The target is a putative cupin domain protein from Dothideomycetes.

Target sequence: MESATGQIEPEAYWVKPTPHVPNSRLPILVYRDALKDTSPENILATIEPNGWLKGGQWKAYYVAHFHSNAHECYGVIKGSNVYLLGKSDIDPDVDEEGQAYGLKLFVQKGDVFVFPAGIAHASFEAKDDYEFVGLYPDRLLDKQAEIIKRPLKATKTD

Starting binder sequence: DEEIEELLDRLVEYAKKDDEKKVEKAFKKFMREHAESKEELHELFRMVIKKFKKLMIENGISDEKIFRFLQVINDAFQIVLDEM

Predicted structure:
């Protein structure tokens, strides 16, 4: 029943602002293969005790969007997806210096990942009936930055 | 493909008229007729949404309407996907 603990360091990624999207100074965090049992019930039982609430259960959504005041956490039930993060549907592909806007990020069954408020996100290429549980921070929690780093129980013993 | 170009021309004309219902209806009909599996539906949708977005921009449709109409077809895509 136990998935990855807080001893696992997530991958971290940053995306810069675009003309149409603020993004965030906080990183996108990916906990690879953090869920052994990917049923929605187990995903919720693993993540909600750490200050998250179920928002819904969804499949691929190909339109870029962001929430200006809510972080999101996804637990992947099945399939895989390449996300396009940090870029709106009307942003150019590159900035004035030719550097790319946005980031393509692969996720698959068993992964947990978190993106901060302001980060644009959309599916770019979903496969195998991609589906995930989406969660939002518990509205009773005051420490949004702390929640971003703790979708899985973080235990530092000793 | 000629059928995709005909669809896109109609969708853009409906978007210019701010007619969400006609976009939804035409799009769902097309997807039901041209995709035989979930995989084909995803591939077809990725091509259609990319081209529709480009055409709306080229036709001077406002940013707000572009976002609304992209949402319309993505919601319609989800309905068709769930039927399979």
């Amino acid at each position: 029943m136990e998935s990855a603990t807080g001893q696992i360091e997530p991958e971290a990624y940053w995306v810069k602002p675009t003309p149409h999207v603020p993004n965030s100074r906080l990183p996108i965090l990916v906990y690879r293969d953090a869920l052994k049992d990917t049923s929605p019930e187990n995903i919720l039982a693993t993540i909600e005790p750490n200050g998250w609430l179920k928002g819904g259960q969804w499949k691929a959504y190909y339109v870029a969007h962001f929430h200006s005041n809510a972080h999101e956490c996804y637990g992947v039930i099945k399939g895989s997806n390449v996300y396009l993060l940090g870029k709106s549907d009307i942003d150019p592909d590159v900035d004035e210096e030719g550097q790319a806007y946005g980031l393509k990020l692969f996720v698959q069954k068993g992964d947990v990942f978190v993106f901060p408020a302001g980060i644009a996100h959309a599916s770019f290429e979903a496969k195998d009936d991609y589906e995930f549980v989406g969660l939002y921070p518990d509205r009773l929690l005051d420490k949004q930055a702390e929640i971003i780093k703790r979708p899985l129980k973080a235990t530092k013993t000793d | 493909d000629e059928e995709i170009e005909e669809l896109l021309d109609r969708l853009v004309e409906y978007a210019k008229k701010d007619d969400e219902k006609k976009v939804e209806k035409a799009f769902k009909k097309f997807m039901r007729e041209h995709a035989e599996s979930k995989e084909e539906l995803h591939e077809l949708f990725r091509m259609v949404i990319k081209k529709f977005k480009k055409l709306m921009i080229e036709n001077g449709i406002s940013d707000e309407k572009i976002f609304r109409f992209l949402q319309v077809i993505n919601d319609a895509f989800q309905i068709v996907l769930d039927e399979m």

All structures and binding outcomes here are computed predictions, not laboratory measurements.

Problem: The starting binder, our first parent, receives H42E and R46H in helix 3. How does the mutant compare?

Solution: It is a far poorer predicted binder and is discarded. In the parent, both residues pack against target Y62, with H42 hydrogen-bonding to it and R46 also reaching target E125. The mutant has no reliable pose, and neither substitution can be blamed alone.

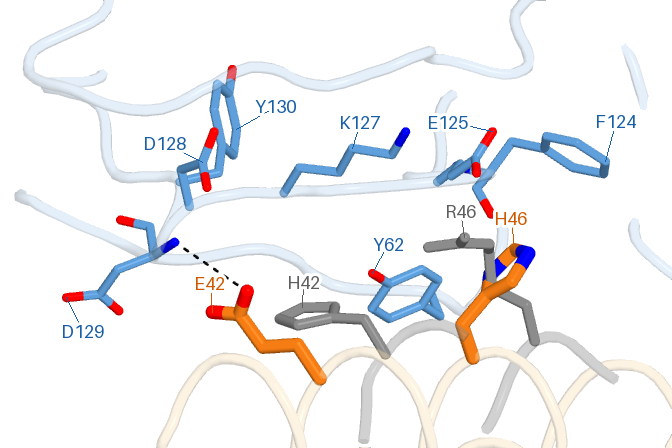
H42E and R46H near target Y62 and E125, with old side chains gray, new ones orange and target residues blue. Dashes in these pictures mark polar contacts in a single prediction; the discussion ignores those that don't recur across predictions.

Problem: What does F67H in helix 4 do?

Solution: Predicted binding is about the same, so the parent stays. F67 rests against target I90, whereas histidine makes no consistent contact. This packing appears dispensable.

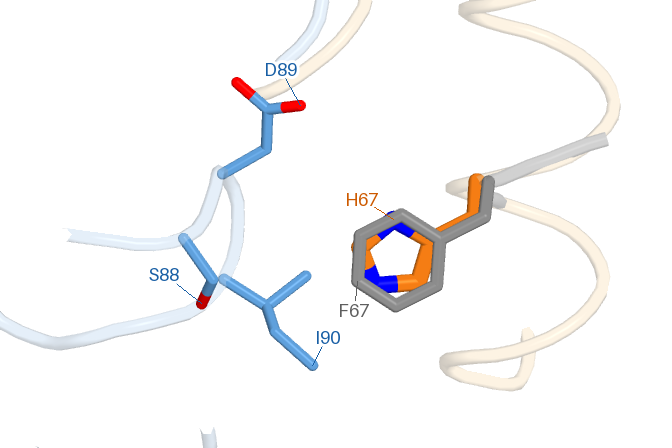
F67H beside target S88, D89 and I90.

Problem: What follows from K38M in helix 3?

Solution: The mutant is predicted to bind far worse and is dropped. K38 forms a salt bridge with target D129, despite lying near the positive target K59. Neutral methionine cannot form that bridge, which may contribute, but no dependable pose emerges to check.

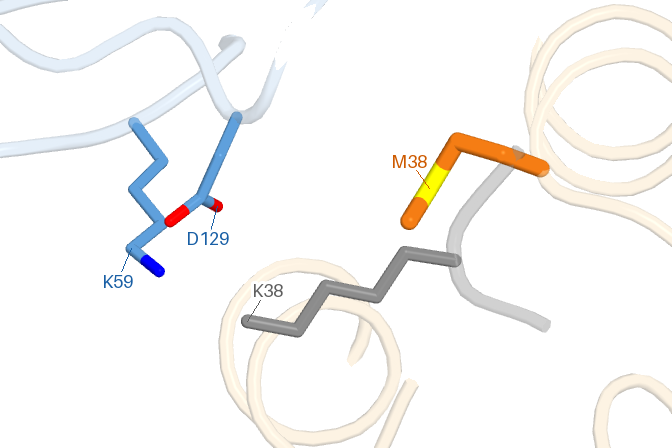
K38M with target K59 and D129.

Problem: How do D63L and F77L, both in helix 4, fare together?

Solution: They make a much poorer predicted binder and are not kept. Position 63 still packs against target I90 and position 77 against target Y62, so the contacts do not explain the decline.

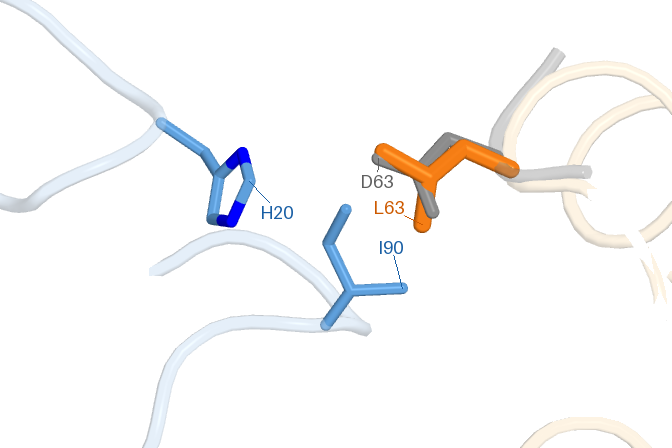
D63L near target H20 and I90.

Problem: N74Q lengthens an amide side chain in helix 4. What is the effect?

Solution: The mutant is a better predicted binder and becomes the parent. Like asparagine, glutamine packs against target Y61 and V63 and hydrogen-bonds to the backbone of target Y62. It also bonds to the backbone of target A60, which binder Q78 releases. The extra reach probably suits this loop.

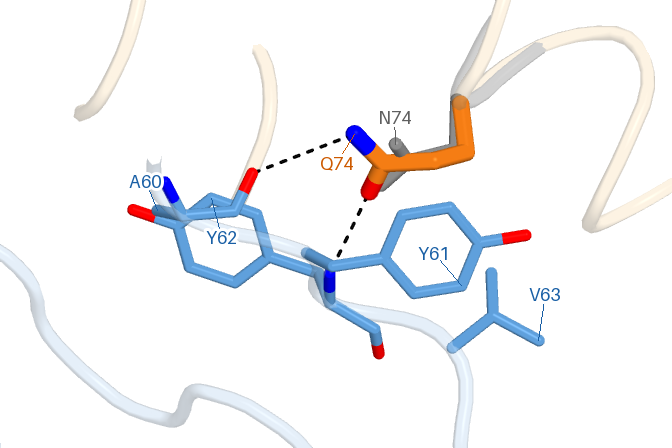
N74Q with target A60 through V63, the parent laid onto the mutant's pose.

Problem: What happens with H42E and K50Q in helix 3, plus L81Y in helix 4?

Solution: This mutant is predicted to bind better, and all three substitutions carry forward. E42 keeps histidine's hydrogen bond and packing with target Y62 and adds target A126. Y81 retains leucine's contact with target K59, while also packing against and hydrogen-bonding to target D129. Position 50 has no stable contact either way.

Binder R46 gains a hydrogen bond to the target A126 backbone. Binder Q74 loses its bond to target A60, and binder K38 its salt bridge, so neither is essential here. Binder E39 also no longer sits near the like-charged target D128. No single substitution can claim the gain.

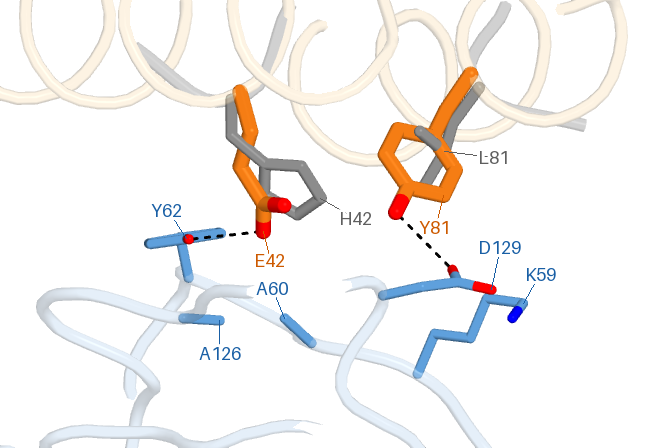
H42E and L81Y with target K59, Y62, A126 and D129.

Problem: How does R46N in helix 3 affect binding?

Solution: The result is a far poorer predicted binder, and R46 stays. Asparagine keeps the contacts with target E125 and A126 but trades packing on target Y62 for a hydrogen bond. The pose shifts, and binder E42 leaves Y62 for target K127 and the like-charged D128. Arginine's long, positive side chain may hold this region in place.

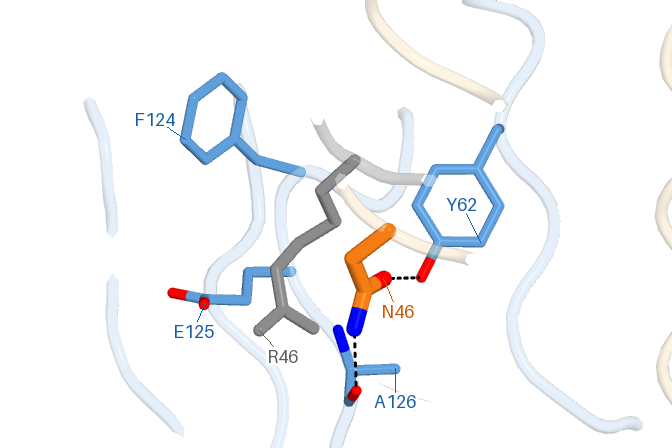
R46N with target Y62, E125 and A126.

Problem: I49V removes one carbon from a helix 3 side chain. Does it matter?

Solution: The mutant is predicted to bind much worse and is set aside. Isoleucine packs against target Y62, while valine seems too short to maintain contact. Binder Y81 also stops packing against target D129.

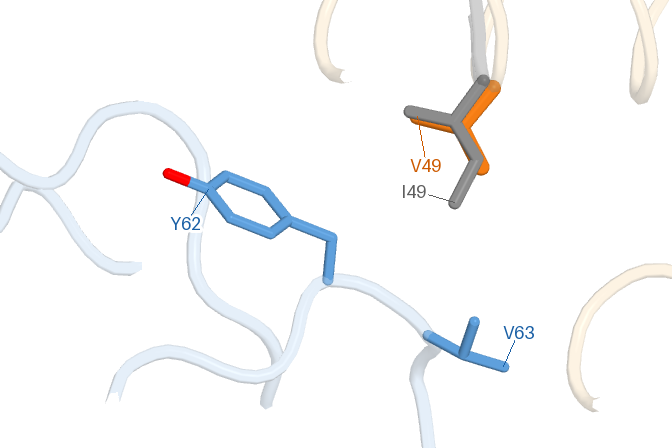
I49V beside target Y62 and V63.

Problem: What comes of E6K in helix 1, with F45M and I57K in helix 3?

Solution: The trio yields a far poorer predicted binder and is rejected. Position 6 stays off the interface, M45 contacts target Y62 as phenylalanine does, and K57 packs against target I90, which isoleucine only grazes. Binder R46 gains a salt bridge to target E125 but loses target Y62 and its backbone bond to A126. That rearrangement may be costly, though its cause is not isolated.

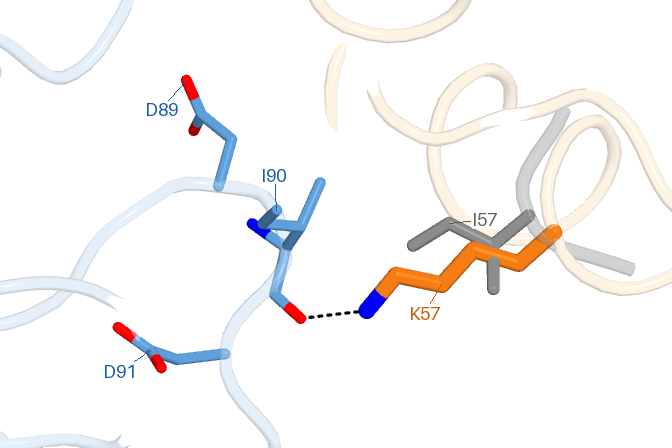
I57K near target D89, I90 and D91.

Problem: How does F67Q in helix 4 compare with the parent?

Solution: It is predicted to bind far worse, so F67 remains. Glutamine only brushes target I90, and binder Y81 loses its packing against target D129. Histidine gives up I90 harmlessly in an earlier parent, so that loss alone is a weak explanation. A ring at position 67 may matter.

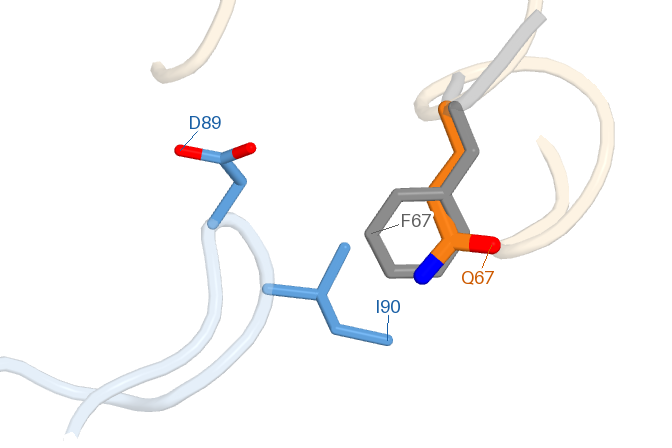
F67Q beside target D89 and I90.

Problem: What do I49V and I57K do alongside Q78R in helix 4?

Solution: They give a poorer predicted binder, and the parent stands. V49 again loses target Y62, a likely liability given its effect alone. K57, like isoleucine, only skims the target loop around I90. R78 turns glutamine's glancing contacts into packing against target K59 and a backbone bond to target A60, without rescuing the combination.

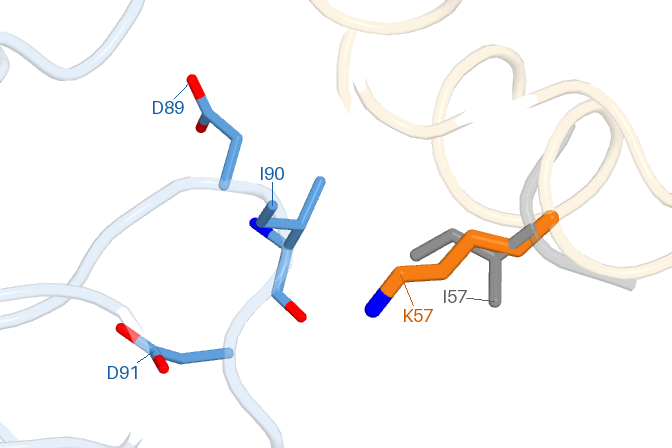
I57K with target D89, I90 and D91.

Problem: What is the result of I49F with Q78D?

Solution: The mutant is a better predicted binder and takes over as parent. F49 keeps target Y62 and extends to target V63, while D78 only grazes target A60. Binder Q71 picks up V63 as binder L70 leaves it. The larger hydrophobic ring plausibly fills the space better, though it is not tested apart from Q78D.

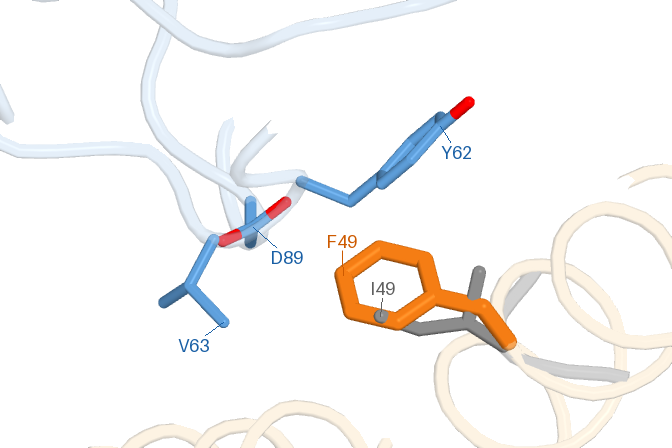
I49F with target Y62, V63 and D89.

Problem: How does L7F in helix 1 fare with I57K?

Solution: The mutant is predicted to bind about as well as the parent, which is retained. Position 7 has no lasting target contact before or after. K57 gains packing against target I90 and a backbone bond to target D89, but binder I66 loses I90, perhaps offsetting this.

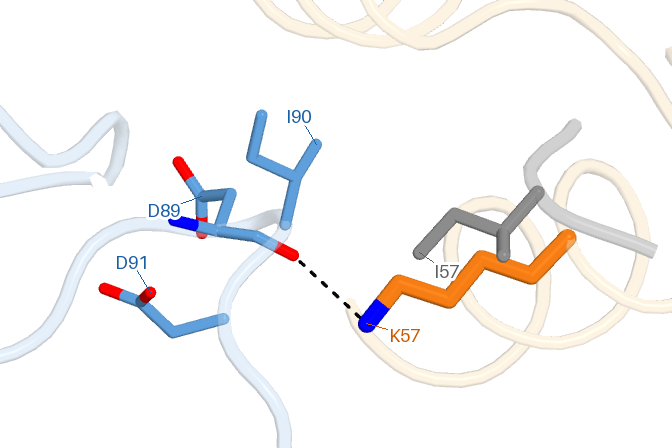
I57K beside target D89, I90 and D91.

Problem: What happens when F49M is paired with Q74L?

Solution: A far poorer predicted binder results, and it is discarded. In the parent, both positions contact target Y62 and V63. Methionine lacks F49's ring, and leucine cannot make Q74's hydrogen bond to the Y62 backbone. Either could matter, but the mutant's pose is too uncertain to interpret.

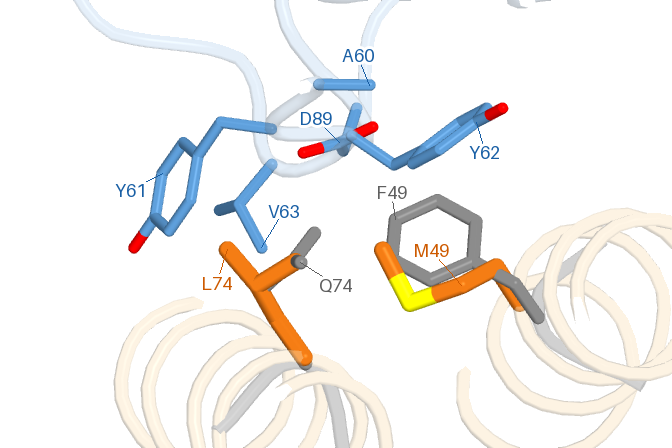
F49M and Q74L with target A60 through V63, the mutant laid onto the parent's pose.

Problem: What does Q71K in helix 4 do?

Solution: Predicted binding is essentially unchanged, and Q71 stays. Glutamine packs against target V63, while lysine only brushes it and target Y61, suggesting that this contact contributes little.

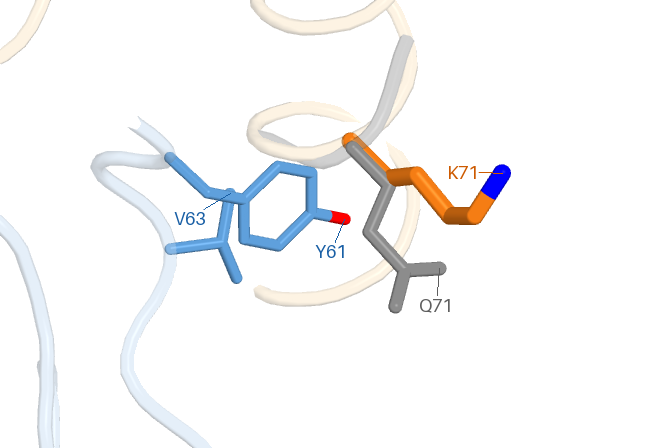
Q71K near target Y61 and V63.

Problem: How do F45M, I57K and Q71K behave together?

Solution: The mutant is predicted to bind worse and is not adopted. M45 keeps target Y62, K57 packs against target I90 and bonds to the D89 and D91 backbones, and K71 again loosens contact with target V63. Binder E42 and R46 both lose target Y62. F45M is the main suspect, since the other two appear in neutral mutants and R46 loses Y62 in both mutants carrying it.

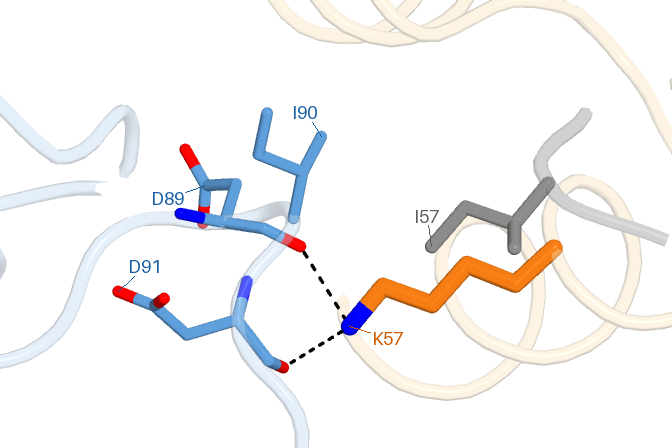
I57K among target D89, I90 and D91.

The best design carries H42E, I49F, K50Q, N74Q, Q78D and L81Y. It is a far better predicted binder than the start, with a confidently modelled interface.

Final binder sequence: DEEIEELLDRLVEYAKKDDEKKVEKAFKKFMREHAESKEELEELFRMVFQKFKKLMIENGISDEKIFRFLQVIQDAFDIVYDEM

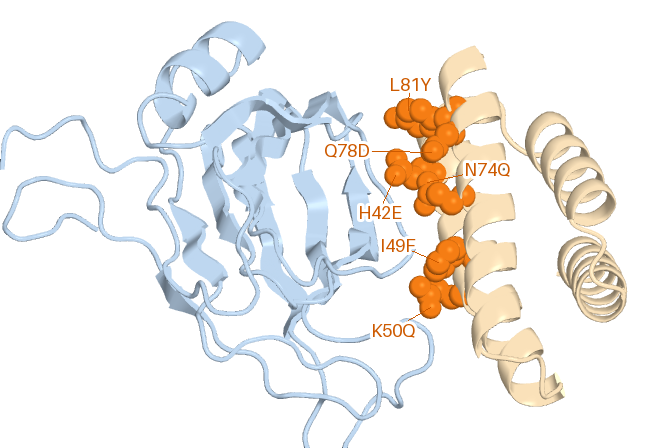
The final complex, with the target pale blue, the binder pale orange and substituted side chains as orange spheres.

The predictions favor a binder whose helices 3 and 4 enclose target Y62 and its loop. On the binder, that means aromatic rings at 45 and 49, a long arginine at 46, and glutamine at 74 to bond to the loop's backbone. Glutamate at 42, bonding to target Y62, and tyrosine at 81, spanning target K59 and D129, are favored as part of a combination. Binder K53 pairs with target D89, while binder D63, I66 and F67 cover target I90.

The predictions argue against shortening binder residues 46 or 49, placing methionine at 38 or glutamine at 67, and probably against methionine at 45. Extra contacts from lysine at 57 bring no evident benefit, and mutants in which binder R46 stops packing against target Y62 are consistently predicted to bind worse.